Nanobody design against a Streptomyces peptidoglycan-binding protein

This site on a peptidoglycan-binding protein from an unclassified Streptomyces posed a mixed chemical problem. Helical surface bearing valine, leucine and alanine lay beside charged side chains and a partly polar loop, so a binder had to cover nonpolar groups without stranding polar ones away from water. All structures here were computed, and every effect on binding was a calculated estimate rather than a measurement.

The target sequence, possibly one domain of the protein, was: MLSVGSRGPDVVDLQQRLQGIGLYTGAADGYFDVSLQTALRRYQTARNIPQEDGAYGPLTRVVLTAETG

The starting nanobody, 118 residues long, was: EVQLVESGGGLVQPGGSLRLSCAASGYTFSKLVLGWYRQAPGKGREFVAAIDNPSNIEYADSVKGRFTISRDNSKNTVYLQMNSLRAEDTAVYYCAAFPITGSGKTYWGQGTQVTVSS

Numbering is sequential along each chain and follows no antibody scheme. In the starting model, the binder's Val33, Phe47, Ala50, Asp52, Glu58 and Ile100 lay along the target helix from Pro58 to Ala66, while its Tyr37 and Phe98 reached both that helix and the target's Pro50. Binder Arg45, Gly104 and Thr106 hydrogen-bonded to the target loop containing Asn48 and Gln51. Each mutant was built on, and compared with, the best design so far, called the baseline.

Pro54Ala in CDR2 with Thr101Gly in CDR3 was predicted to boost binding greatly, and this mutant became the baseline. Position 54 had no steady target contact before or after, and position 101 gained only a marginal approach to the target's Arg47 and Glu67. Such sparse contacts did not explain the gain. Either swap may have relaxed its loop, since losing proline and gaining glycine both free the backbone.

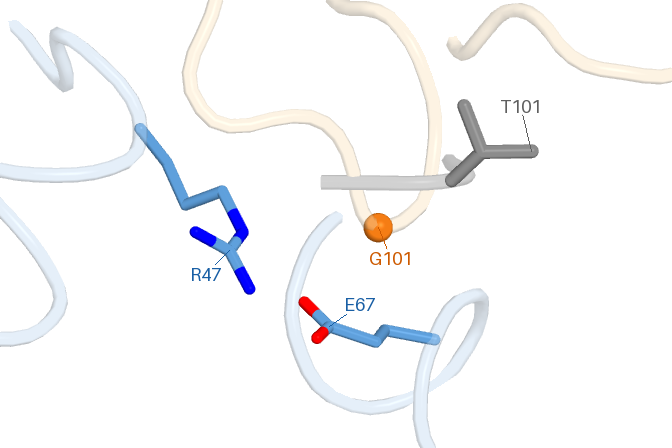
Thr101Gly near target Arg47 and Glu67, with the old side chain gray, the new one orange and target residues blue. In every panel, a dashed line is a polar contact in that particular model; only those that persist from model to model count as bonds in the text.

Gly102Ile with Ser103Gly, both in CDR3, ranked far lower. Both positions had skimmed the target's Ala46 and Arg47; afterwards Gly103 still did, while Ile102 grazed only Arg47. The isoleucine found no real packing and may have strained the loop, although the two swaps could not be separated.

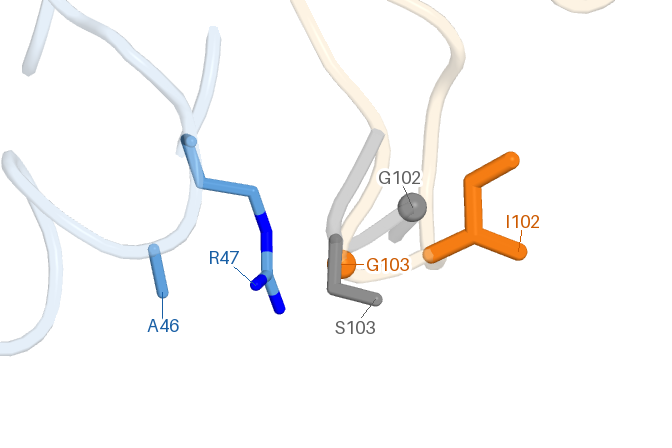
Gly102Ile and Ser103Gly beside target Ala46 and Arg47.

Asp52Ser in CDR2 was predicted to be helpful and was carried forward. The aspartate had rested against the target's Val62 and Ala66, whereas serine hardly reached them, and binder Tyr37 lost its packing on target Leu59. A carboxylate is costly to bury against nonpolar groups, so removing it plausibly outweighed the lost contact.

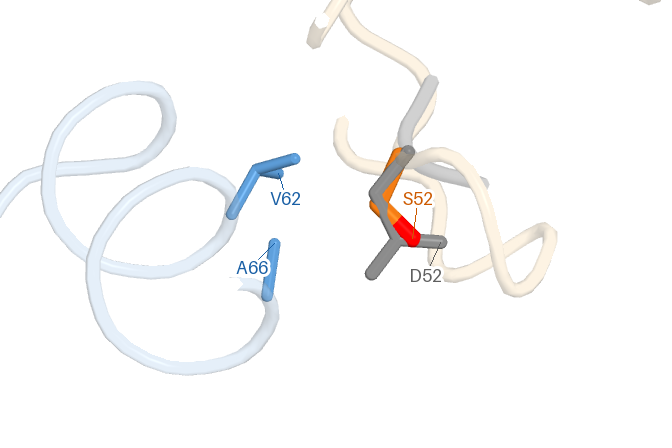
Asp52Ser next to target Val62 and Ala66.

Lys105Gln in CDR3 left the ranking about the same and was not kept. Both side chains only brushed the target's Asn48, which suggested that the positive charge contributed little.

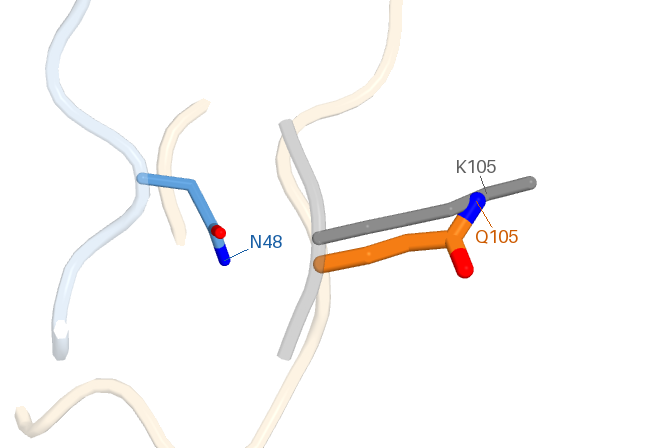
Lys105Gln near target Asn48.

Ile51Met in CDR2 with Gly101Asn was predicted to be harmless but offered no advance, so the baseline stood. Position 51 stayed at the fringe of the target's Val62, and Asn101 kept a faint contact with target Glu67 but not Arg47. Binder Asn56 gained packing and a backbone hydrogen bond at Val62 while binder Ala50 lost its packing there, possibly an even trade.

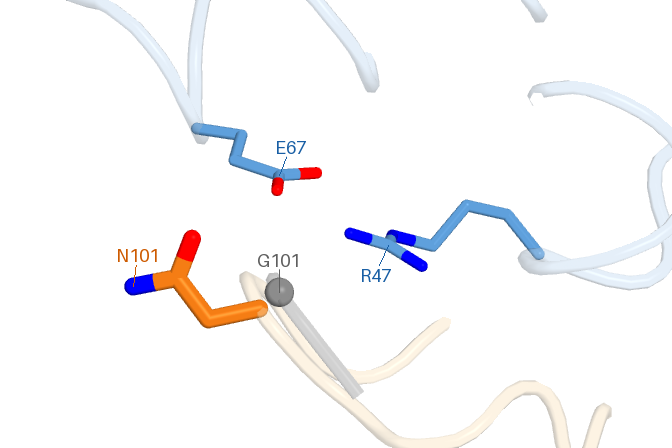
Gly101Asn with target Arg47 and Glu67.

Thr106Trp in CDR3 came out behind in the prediction. Threonine had hydrogen-bonded to the backbone of the target's Asn48. Tryptophan kept that bond, added one to the backbone of target Arg47, and packed against target Asn48, Leu59 and Val63. However, binder Val33 came away from target Val62 and Val63, and binder Phe98 from target Pro50. The large ring seemed to win its contacts at the expense of existing nonpolar packing.

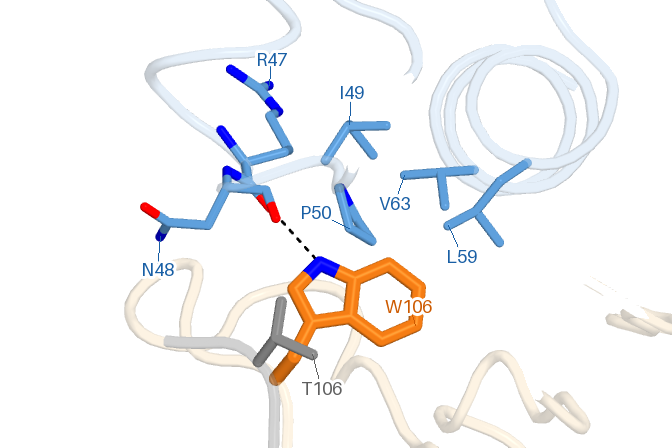
Thr106Trp among target Arg47, Asn48, Ile49, Pro50, Leu59 and Val63.

Ile57Thr with Glu58Pro, both in CDR2, ranked far lower, and the complex could not be modelled with confidence. Ile57 had been peripheral, but Glu58 had packed on the target's Pro58, Arg61 and Val62 and formed a salt bridge with that arginine. Proline removes both the charge and a backbone NH, making it the likelier culprit, though it was not tested alone.

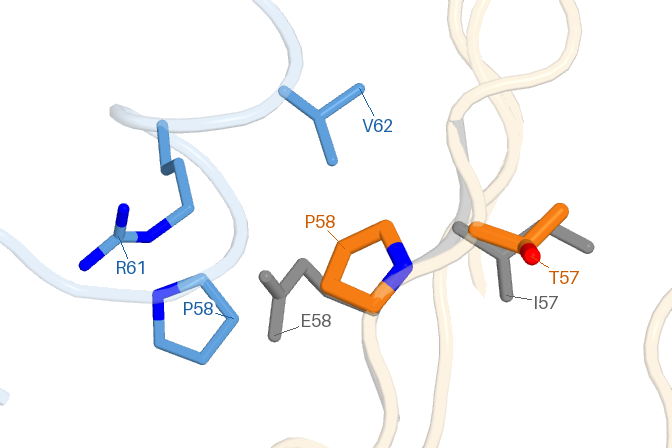
Glu58Pro and Ile57Thr with target Pro58, Arg61 and Val62.

Gly102Leu with Thr106Gln was predicted to diminish binding sharply. Leucine merely grazed the target's Ala46 and Arg47, as glycine had, and glutamine preserved the bond to the backbone of target Asn48. Binder Asn56 gained contacts on the helix, but binder Tyr37 and Phe98 left target Pro50, and binder Arg45 lost its bond to target Gln51. Added bulk at either position may have pushed the target loop away.

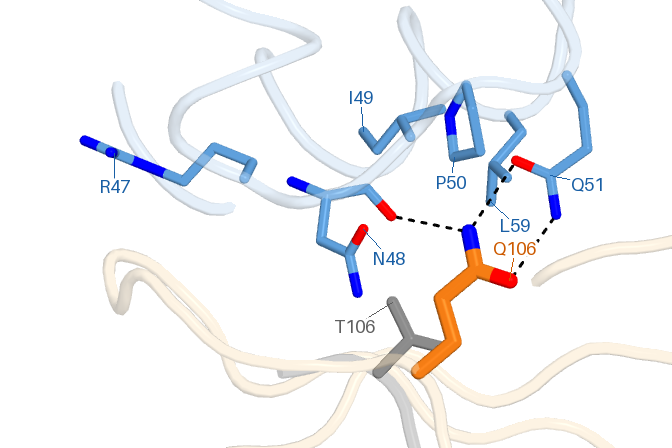
Thr106Gln beside target residues Arg47 to Gln51 and Leu59.

Phe98His with Gly101Asn, both in CDR3, came out far behind in the prediction. Phenylalanine had spanned the target's Pro50, Leu59 and Val63, but histidine held only Leu59, and the hydrogen bonds from binder Arg45 and Thr106 to the target loop disappeared. Asn101 again just skimmed target Glu67. Because it had been tolerated in another pairing, suspicion fell on histidine, a smaller, more polar ring for a hydrophobic patch.

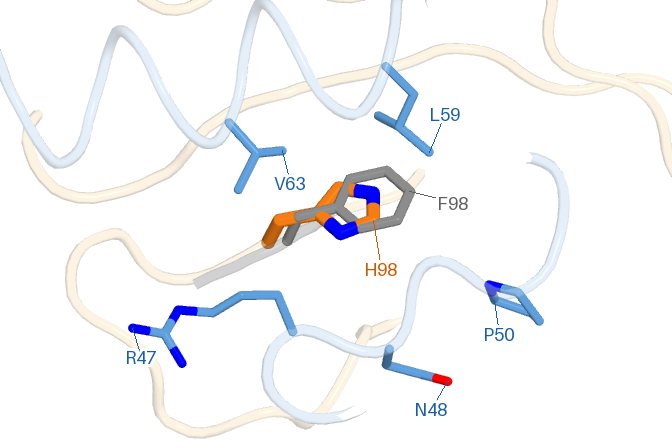
Phe98His with target Arg47, Asn48, Pro50, Leu59 and Val63.

Ser103Ala ranked level with the baseline and was not adopted. Serine had lightly touched the target's Ala46, Arg47 and Asn48, while alanine made no lasting contact. The hydroxyl appeared dispensable.

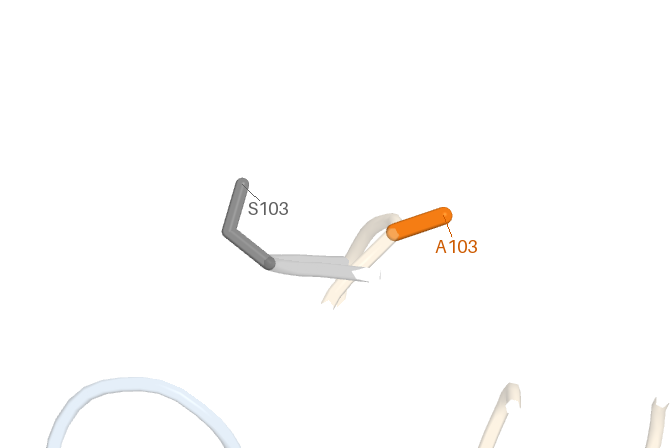
Ser103Ala, with the old binder laid onto the new pose and no target residue close enough to draw.

Ser52Asn in CDR2 with Gly104Ala in CDR3 ranked much lower. Asparagine improved on serine's faint contacts, packing on the target's Val62 and Ala66 and hydrogen-bonding to target Thr65 and the Val62 backbone. Alanine, however, lost the backbone hydrogen bond that Gly104 had made to target Asn48, and binder Val33 slipped off Val62. The methyl group may have disturbed a close backbone approach, or the amide may have crowded the helix.

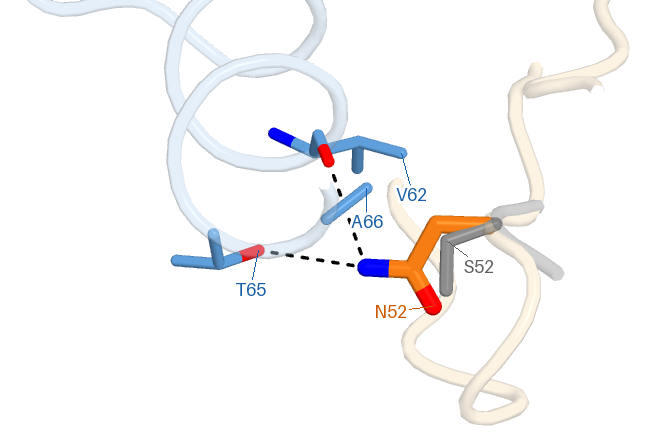
Ser52Asn against target Val62, Thr65 and Ala66.

Ser103Asp was predicted to be very harmful. Like alanine, aspartate gave up serine's light contacts, but this time binder Phe98 shifted from the target's Pro50 and Leu59 toward Arg47, and binder Phe47 also left Leu59. The carboxylate formed no salt bridge with target Arg47 and perhaps rearranged CDR3 instead.

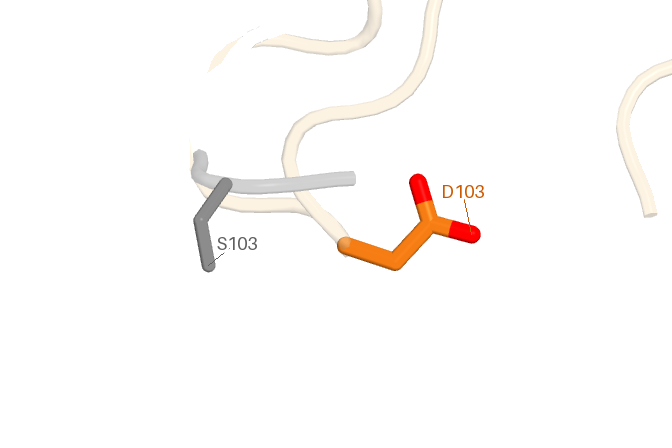
Ser103Asp, shown by laying the old binder onto the new pose, with no target residue near enough to appear.

Gly104Leu ranked far lower and yielded no reliable model of the complex. Glycine had brought its backbone within hydrogen-bonding distance of the target's Asn48. Together with the alanine-containing mutant, this suggested that a side chain fitted poorly there, for lack of room or because the loop needed glycine's backbone angles.

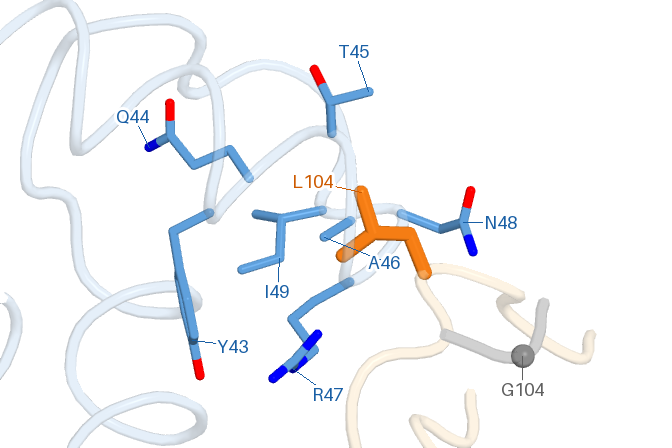
Gly104Leu laid onto the earlier design's pose, beside target residues Tyr43 to Ile49.

Ala50Leu with Glu58Phe, both in CDR2, fell far behind in the prediction, with no trustworthy binding pose. Ala50 had sat against the target's Val62, where leucine may have been too large, and phenylalanine could not replace the salt bridge to target Arg61. Either could have been responsible.

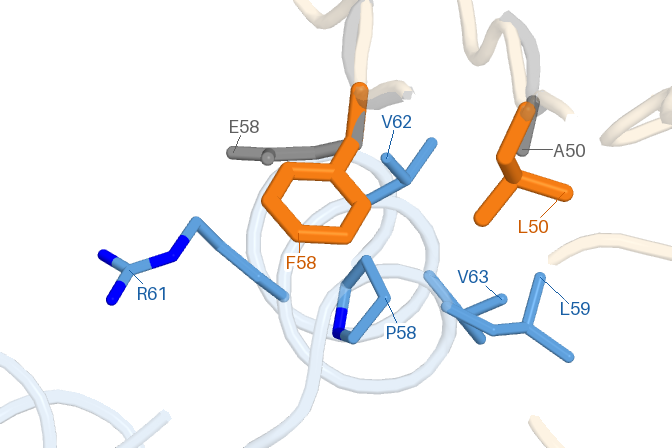
Glu58Phe and Ala50Leu laid onto the earlier design's pose, with target Pro58, Leu59, Arg61, Val62 and Val63.

Asn53Leu in CDR2 with Gly101Ser was predicted to diminish binding greatly. Leucine lost asparagine's slight contact with the target's Ala66, and serine, like glycine, only skirted target Arg47 and Glu67. Binder Phe98 left target Val63, and binder Thr106 lost its bond to target Asn48. The damage appeared indirect and could not be assigned to one swap.

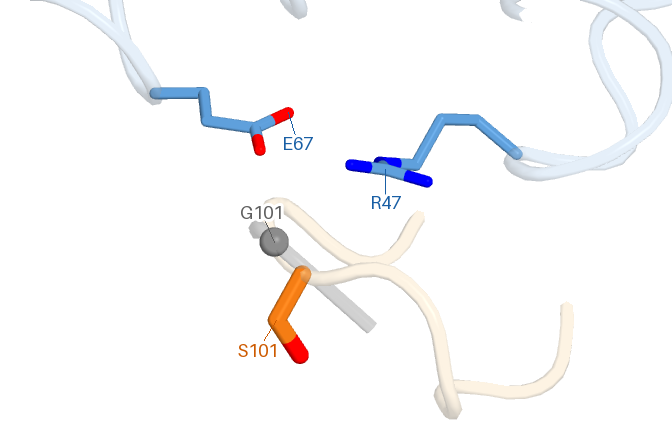
Gly101Ser near target Arg47 and Glu67.

Ile100Met in CDR3 ranked far lower. Isoleucine had packed on the target's Ala66 and Glu67; methionine retained only Ala66, and binder Phe98 lost target Val63. Although both side chains are hydrophobic, the branched, stiffer isoleucine probably matched this end of the helix better.

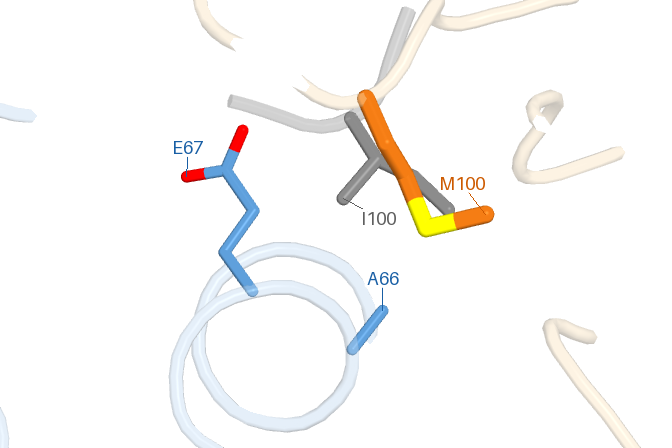
Ile100Met against target Ala66 and Glu67.

Gly101Gln was predicted to be harmful. The longer side chain engaged the target's Arg47 and Glu67 no more than glycine had, and binder Phe98 lost target Val63 while binder Tyr37 and Asn56 gained packing on the helix. With asparagine tolerated in one pairing, the contacts offered no clear explanation.

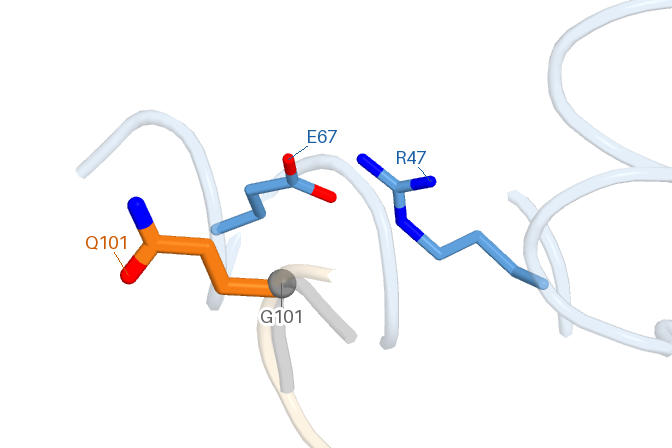
Gly101Gln beside target Arg47 and Glu67.

Val33Pro in CDR1 came out far behind in the prediction. Valine had covered the target's Val62 and Val63, whereas proline lay on Val63 and Ala66, and binder Thr106 lost its bond to target Asn48. Proline's constrained backbone may have shifted the fit, and new contacts from binder Asn56 to Val62 did not compensate.

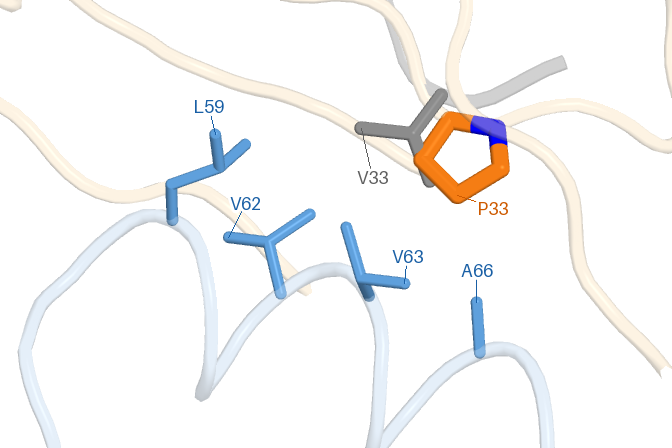
Val33Pro with target Leu59, Val62, Val63 and Ala66.

Thr106Ser was predicted to boost binding and became the baseline. Serine gave up threonine's hydrogen bond and only brushed the target's Asn48, while binder Tyr37 regained target Leu59 and binder Phe98 released target Val63. Since both mutants with larger residues here had kept the bond yet ranked lower, small size seemed to matter more than the bond.

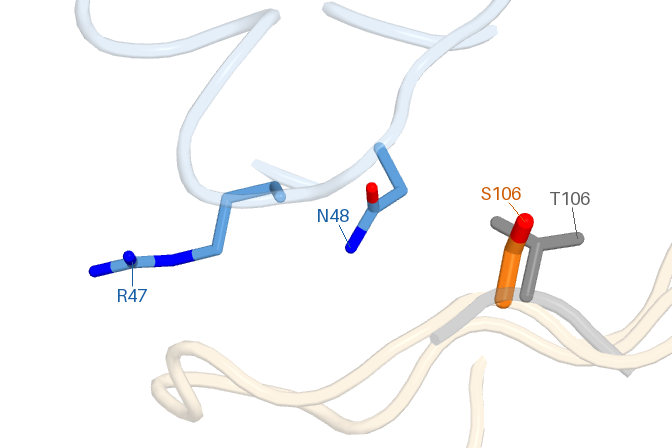
Thr106Ser near target Arg47 and Asn48.

The best design overall carried Asp52Ser, Pro54Ala, Thr101Gly and Thr106Ser. It ranked far higher than the start, and its interface was modelled with confidence.

Its sequence was: EVQLVESGGGLVQPGGSLRLSCAASGYTFSKLVLGWYRQAPGKGREFVAAISNASNIEYADSVKGRFTISRDNSKNTVYLQMNSLRAEDTAVYYCAAFPIGGSGKSYWGQGTQVTVSS

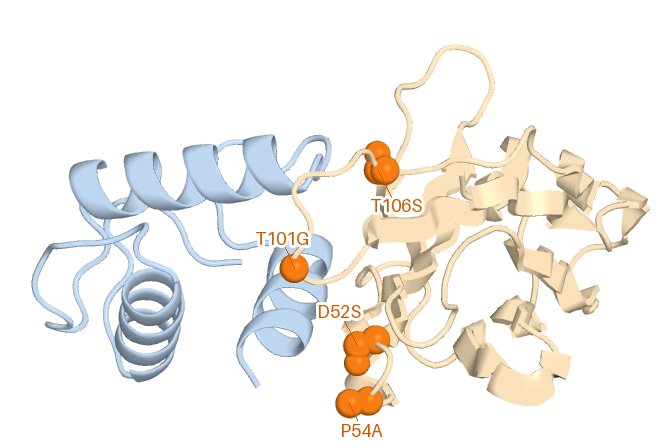
The whole final complex, with the target pale blue, the binder pale orange and the side chains that differ from the start as orange spheres.

The predictions favored a nonpolar core with polar contacts around it. In the final model, binder Val33 and the small Ala50 covered target Val62, with Val33 also on Val63, and the branched Ile100 met target Ala66 and Glu67. The binder's aromatic Tyr37, Phe47, Phe98 and Trp108 together covered target Pro50, Pro58 and Leu59, although only Phe98 was varied. Binder Glu58 supplied the acid for target Arg61, while binder Gly102, Gly104 and Arg45 made backbone hydrogen bonds to target Arg47, Asn48 and Gln51, respectively.

Small residues were favored at the margins: serine at binder positions 52 and 106, glycine at 104 and, on evidence from paired swaps, glycine at 102. The predictions argued against aspartate at 52 or 103, bulk at 104 or 106, proline at 33, methionine at 100, glutamine at 101 and, less directly, a polar ring at 98 or loss of the acid at 58. They also gave little reason to pursue extra hydrogen bonds that came at the cost of the nonpolar packing.